Designing a minibinder against a MarR family regulator

Our target was a DNA-binding transcriptional regulator of the MarR family, from Actinomycetes, possibly just one domain of the protein. The site combined helical surface with strands and loops, and was rich in arginine.

The target sequence: MVGEPAAGPSLLYAVKQVELAVRAHLDELLRPTGTTALQYTALTVLARRDGLTSAELARNAFVTPQSMGDLVTALERRDLVARHRDPRHARRLLISLTPAGQELLTRVEAQVRALEERMLADLTADERADLRNYLNRCRSALADGPAR

The 93-residue starting binder: GLSPAVRKKYKKGEKEFLKVQERYKAGEATEAEYKKAFKEFIKKVAKAVQPQLDAAEDDDDYNNAVDGFAADLSFFYDISYDDARDELYRQLQ

Predicted starting complex, target first:
Amino acid sequence: MVGEPAAGPSLLYAVKQVELAVRAHLDELLRPTGTTALQYTALTVLARRDGLTSAELARNAFVTPQSMGDLVTALERRDLVARHRDPRHARRLLISLTPAGQELLTRVEAQVRALEERMLADLTADERADLRNYLNRCRSALADGPAR
Amino acid sequence: GLSPAVRKKYKKGEKEFLKVQERYKAGEATEAEYKKAFKEFIKKVAKAVQPQLDAAEDDDDYNNAVDGFAADLSFFYDISYDDARDELYRQLQ
């Protein structure tokens, strides 16, 4: 076996470290709003893709449908999201962002951008574009399958 | 998701779809032939899962089940999740 190079943790662990750090900073930043980082993530998904079922929202936020159900209920109680039926399929319950939910996202937008800039501060514009591309390719490689 | 027992119910339709899909990927079937085979396949899947969906306790359970079926279809058959989901909802109306 070739001698092991002096490398950092595996890339799987590195991704986990970054996610945990981002979540902790988001939770702190969001504390005055009364929302968690995961609730915030769900709201941002809905801002990009209006009208998702709870299961679809869970898929986009990488949580179980059960966990997302509790999340959506909590968000709905605060009028940050609303449920409505798909006019094309009576049993399809869609979740959409309310004006209050949009206002919350707008209110924290500058702070979230500052956090992202802090995270990426040592990267050039080209490196940031590469990082986005690499992360998207990694996500796509793992998108198919039973994992949830 | 799509259990082995459910998959057995549409096994013939699965084989027929996979043949057309293989020809389509090889450039030997038209997009129209592929879309027709796809719709016919999802119709059989919808029929096979209908009893499970009829037993859903509420609409969230119903939609969770459809999501799981679409995800399995995407994974098992190299189909777009969005296409599988949309066609499932269309066939289940």

The binder met the site mainly through its third and fourth helices. A script chose the edits, applying each set to the best design so far, the incumbent. Every structure and every change in binding came from computation, with nothing measured.

Candidate 1 changed tyrosine 89 to tryptophan. Against this target, it was predicted to be a worse binder than the incumbent. Tyr89, on the fourth helix, had rested against the target's His89 and Arg92. The variant could not be placed reliably, so there were no new contacts to explain the loss.

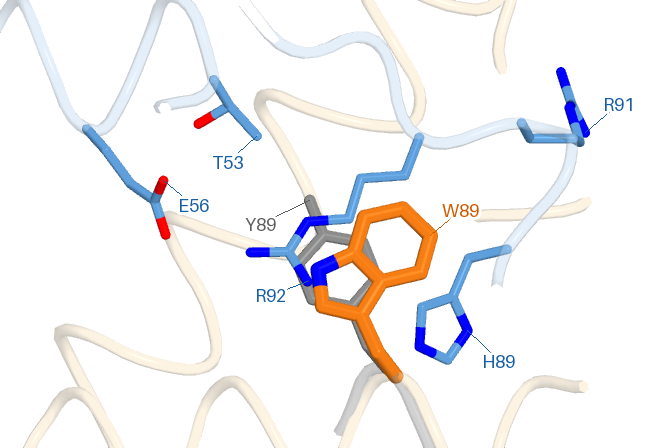
Tyrosine 89 to tryptophan near the target's Glu56, His89 and Arg92, with the old side chain gray, the new one orange and target residues blue. The close-ups each come from a single predicted structure, whose polar contacts are dashed; the text goes by what most predictions agree on, which may be fewer bonds.

Candidate 2 changed tyrosine 62 to valine. It was predicted to bind more loosely. From the third helix, Tyr62 had lain against the target's His89 and Arg91. No dependable pose emerged, but a short valine presumably could not replace the broad face a ring offers such residues.

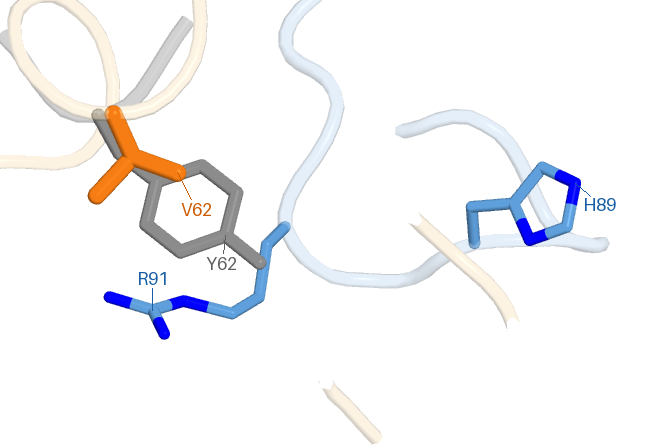
Tyrosine 62 to valine, with the target's His89 and Arg91.

Candidate 3 changed aspartate 67 to glutamate and phenylalanine 75 to proline. Think of the pair as a predicted downgrade. Asp67 had touched the target's Ala55 and formed a salt bridge with its Arg59, while Phe75 covered its Gly145 and Pro146. The new pose was uncertain. Proline may have disturbed the third helix, though neither edit was tested alone.

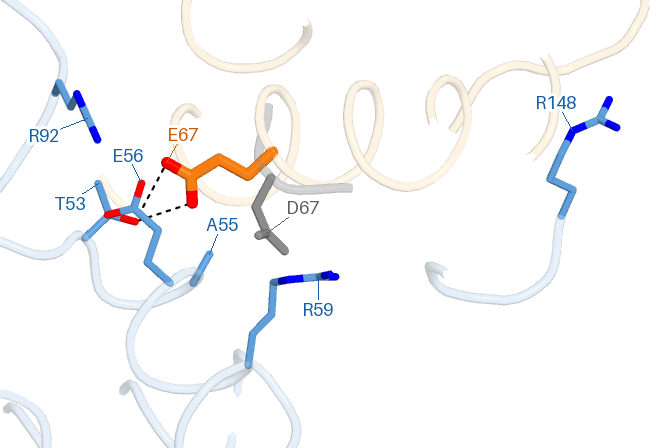
Aspartate 67 to glutamate, with target residues including Ala55 and Arg59.

Candidate 4 changed aspartate 58 to proline and asparagine 63 to tyrosine. It came out a far worse predicted binder than the incumbent. Asp58, in a loop, had only grazed the target's Arg91, but Asn63 had sat against the target's Thr53 and hydrogen-bonded to the Arg91 backbone. With no trustworthy pose, we could only suspect that tyrosine crowded this spot or proline bent the loop.

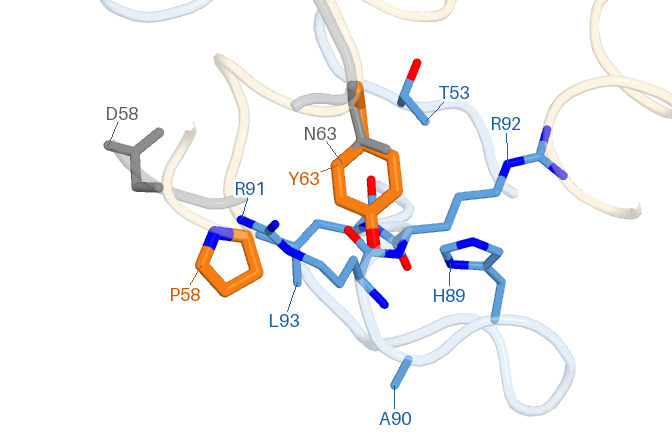
Asparagine 63 to tyrosine and aspartate 58 to proline, laid onto the earlier design's pose near the target's Thr53 and Arg91.

Candidate 5 changed arginine 85 to valine. It was predicted to bind more tightly and became the incumbent. On the fourth helix, the binder's Arg85 had paired with the target's Glu56, but also brought positive charge close to the target's Arg49 and Arg92. Valine merely brushed Glu56, so relief from repulsion apparently outweighed the lost salt bridge. The binder's Asp86 now paired with Arg92 and its Ala56 backbone bonded to the target's Arg91, although its Arg90 approached the like-charged target Arg88.

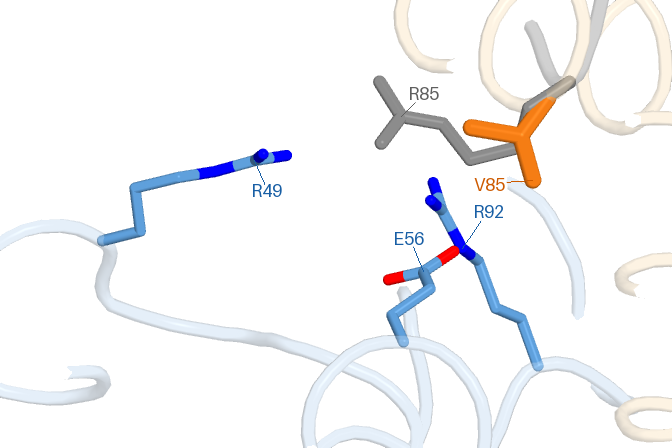
Arginine 85 to valine, with the target's Arg49, Glu56 and Arg92.

Candidate 6 changed aspartate 60 to glutamate, tyrosine 89 to arginine and leucine 92 to alanine. Together they were a large downgrade in predicted binding, and no reliable pose was found. The binder's Asp60 and Leu92 had hardly touched the target, whereas Tyr89 had leaned on the target's His89 and Arg92. Placing a positive charge there was the likeliest fault, though unproven.

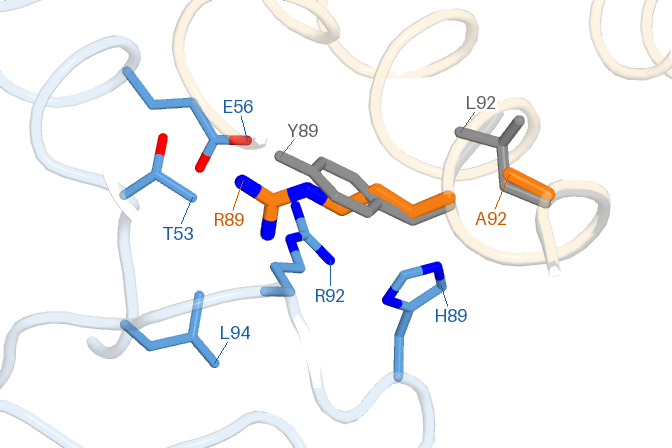
Tyrosine 89 to arginine and leucine 92 to alanine, laid onto the earlier design's pose near the target's His89 and Arg92.

Candidate 7 changed aspartate 58 to glutamate, alanine 65 to glutamate and tyrosine 89 to arginine. This too was a far worse predicted binder, with no convincing pose. The binder's Asp58 had bonded through its backbone to the target's Arg91, and Ala65 had made no lasting contact. Two losses sharing arginine at binder position 89 strengthened the suspicion of repulsion from the target's Arg92, without isolating it.

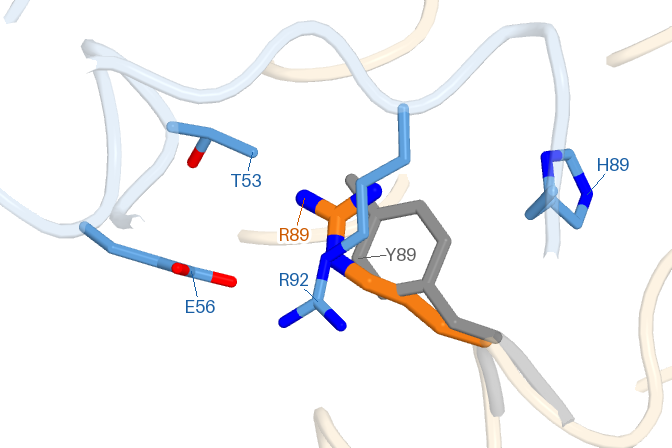
Tyrosine 89 to arginine, laid onto the earlier design's pose near the target's Thr53, Glu56, His89 and Arg92.

Candidate 8 changed glutamate 57 to proline, aspartate 82 to tryptophan and tyrosine 89 to tryptophan. Predicted binding tightened, and all three were carried forward. Pro57 gave up a faint touch on the target's Arg91. Trp82 traded a salt bridge with the target's Arg49 for broad packing across Arg49, Leu52, Glu56 and Asn60, and the binder's Asp86 switched from Arg92 to Arg49. Trp89 kept the tyrosine's partners, reached the target's Thr53 and hydrogen-bonded to Glu56. The added aromatic surface probably helped, but no single edit could take the credit. Trp89 alone had lost ground while the binder still carried Arg85, so its value seemed to depend on its surroundings.

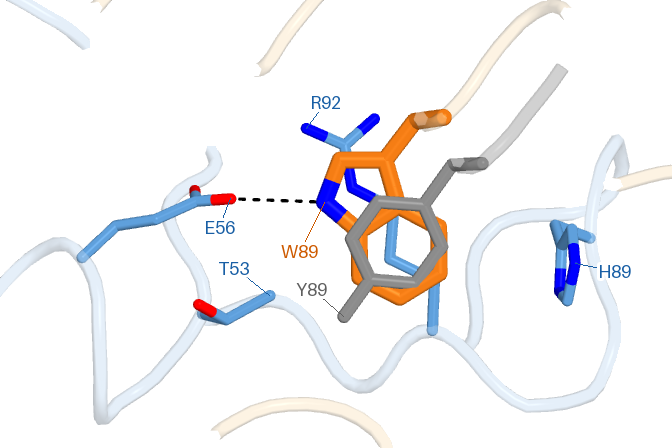
Tyrosine 89 to tryptophan, with the target's Thr53, Glu56, His89 and Arg92.

Candidate 9 changed tyrosine 81 to serine and leucine 92 to glutamine. Think of these as a steep predicted downgrade. Tyr81, on the fourth helix, had packed against the target's Arg59, and serine offered a hydrogen bond instead. The binder's position 92 skimmed the target's His89 either way, while Tyr62 lost hold of that histidine. A small polar group was probably a poor substitute for a ring against arginine, though the edits came together.

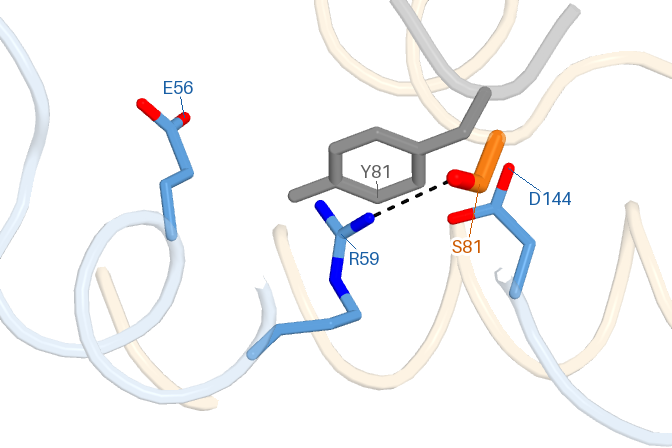
Tyrosine 81 to serine, with the target's Glu56, Arg59 and Asp144.

Candidate 10 changed aspartate 59 to glutamate. It was predicted to be about as good a binder as the incumbent, which stayed. Both acids, on the third helix, formed salt bridges with the target's Arg85 and Arg91 and packed against Arg91 and Leu93. The flexible arginines apparently accommodated the extra length.

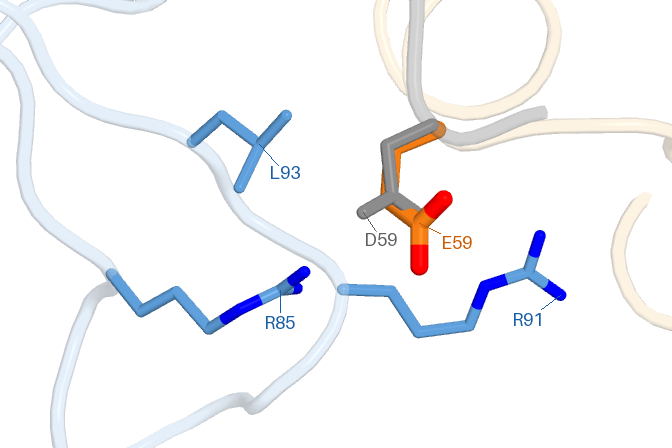
Aspartate 59 to glutamate, with the target's Arg85, Arg91 and Leu93.

Candidate 11 changed tyrosine 62 to tryptophan, phenylalanine 75 to tyrosine and aspartate 86 to glutamate. In the model, it bound more loosely. Trp62 still lay against the target's His89 and Arg91 but lost the hydrogen bond to His89. Tyr75 kept the target's Asp144 and Gly145 but let go of Pro146, and Glu86 paired with the target's Arg92 instead of Arg49. Each swap was conservative, and their small costs may have added up.

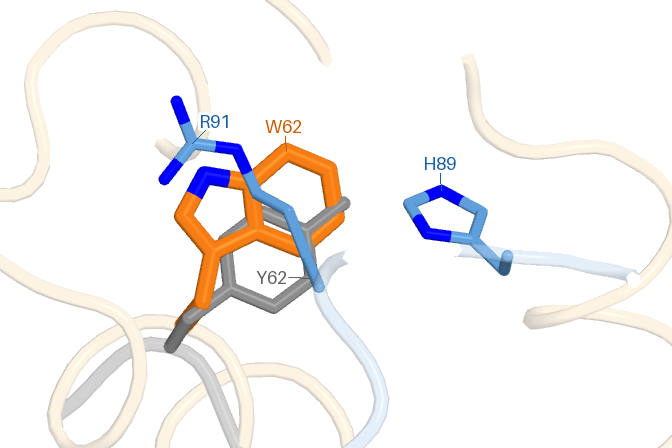
Tyrosine 62 to tryptophan, with the target's His89 and Arg91.

Candidate 12 changed aspartate 59 to lysine. This was a severe downgrade in predicted binding, and the variant found no credible pose. Lysine put a positive charge where an acid had bridged the target's Arg85 and Arg91. Since glutamate had been tolerated, charge seemed to matter more here than exact length.

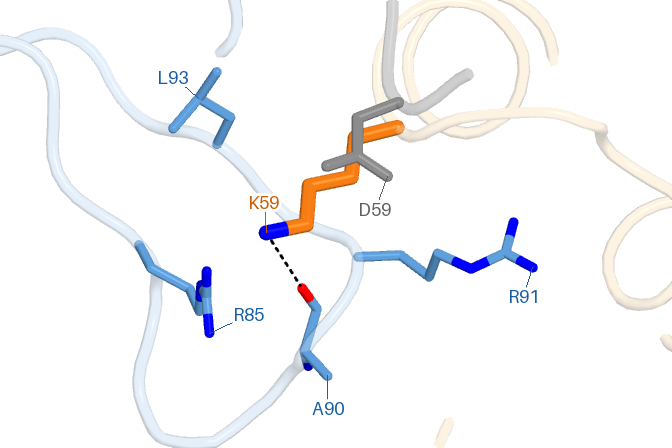
Aspartate 59 to lysine, with the target's Arg85, Ala90, Arg91 and Leu93.

Candidate 13 changed alanine 56 to valine and asparagine 64 to tyrosine. It was a better predicted binder and replaced the incumbent. Asn64, on the third helix, had scarcely reached the target's Ala55 and Pro65. Tyrosine packed against both, and also against the target's Ser54, to which it hydrogen-bonded. In the binder's loop, Val56 and Pro57 gained backbone bonds to the target's Arg91, which Ala56 had only brushed. Either gain could have offset the contacts lost elsewhere, including Tyr62's hydrogen bond.

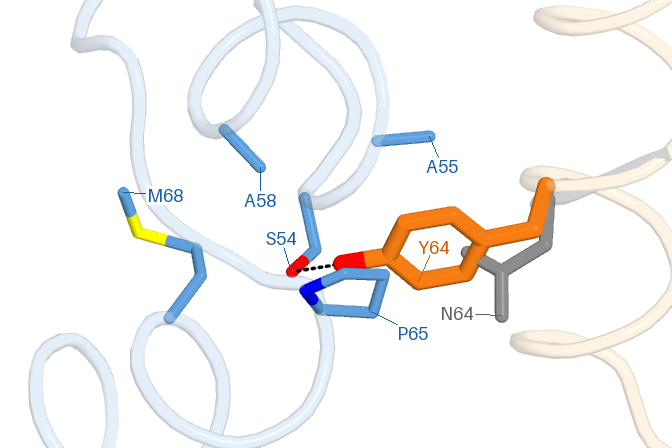
Asparagine 64 to tyrosine, with target residues including Ser54, Ala55 and Pro65.

Candidate 14 changed alanine 70 to isoleucine. Predicted binding was much like the incumbent's, and the edit was not kept. Ala70, on the third helix, had made no persistent contact, and isoleucine only just reached the target's Glu56. The binder's Tyr62 regained its hydrogen bond while Trp82 slipped off Glu56, so the small shifts may have cancelled.

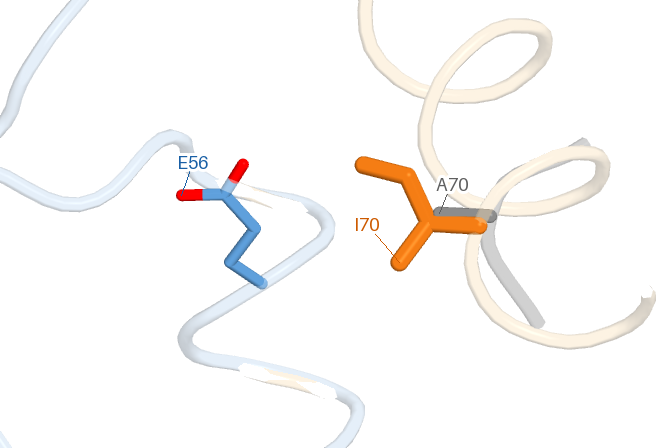
Alanine 70 to isoleucine, with the target's Glu56.

Candidate 15 changed aspartate 59 to phenylalanine, alanine 71 to valine and phenylalanine 75 to asparagine. Think of the trio as a major predicted downgrade. Phe59 packed against the target's Arg85, Arg91 and Leu93 but could form neither salt bridge. Val71 gained packing on the target's Arg59, while Asn75 barely reached the target's Asp144 and Gly145, which phenylalanine had covered. Losing the acid, the ring at 75 or both plausibly explained the drop.

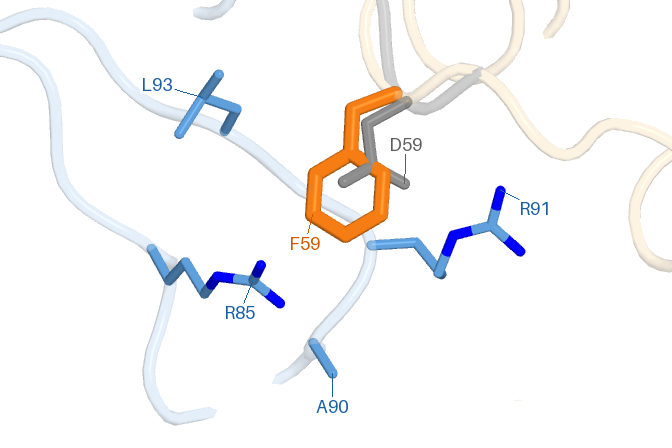
Aspartate 59 to phenylalanine, with the target's Arg85, Ala90, Arg91 and Leu93.

The overall best was candidate 13, with a confidently modelled interface and far better predicted binding than the start. It carried Val56, Pro57, Tyr64, Trp82, Val85 and Trp89.

Its sequence: GLSPAVRKKYKKGEKEFLKVQERYKAGEATEAEYKKAFKEFIKKVAKAVQPQLDAVPDDDDYNYAVDGFAADLSFFYDISYWDAVDELWRQLQ

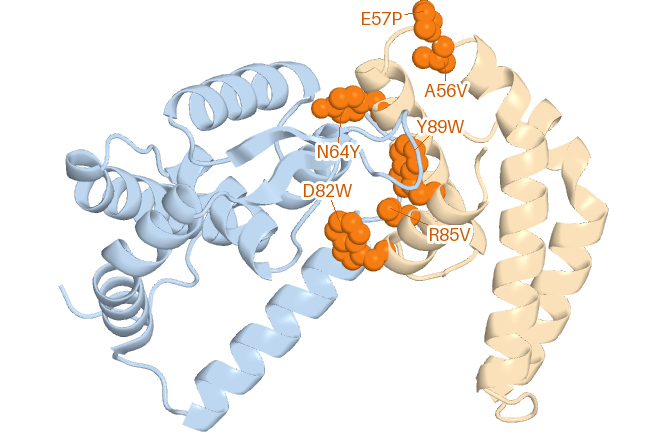
The whole final complex, with the target pale blue, the binder pale orange and side chains that differ from the start as orange spheres.

So what did this target want? The predictions favored an acid at binder position 59, facing the target's Arg85 and Arg91, and a small uncharged side chain such as valine at 85. The best design also paired Asp67 and Asp86 with the target's Arg59 and Arg49, and held the target's Arg91 through the backbone of loop residues 56 to 58 and the compact, polar Asn63.

Around these, the predictions favored aromatic rings, though mostly in combined edits: Tyr62 and Trp89 at the target's His89 loop, Tyr64 over its Ser54 and Pro65, Phe75 by its Gly145, Tyr81 against its Arg59, and Trp82 across its Arg49 to Asn60 patch. They argued against positive charge at binder positions 59, 85 and probably 89, and against trading the rings at 62, and probably 75 and 81, for small side chains.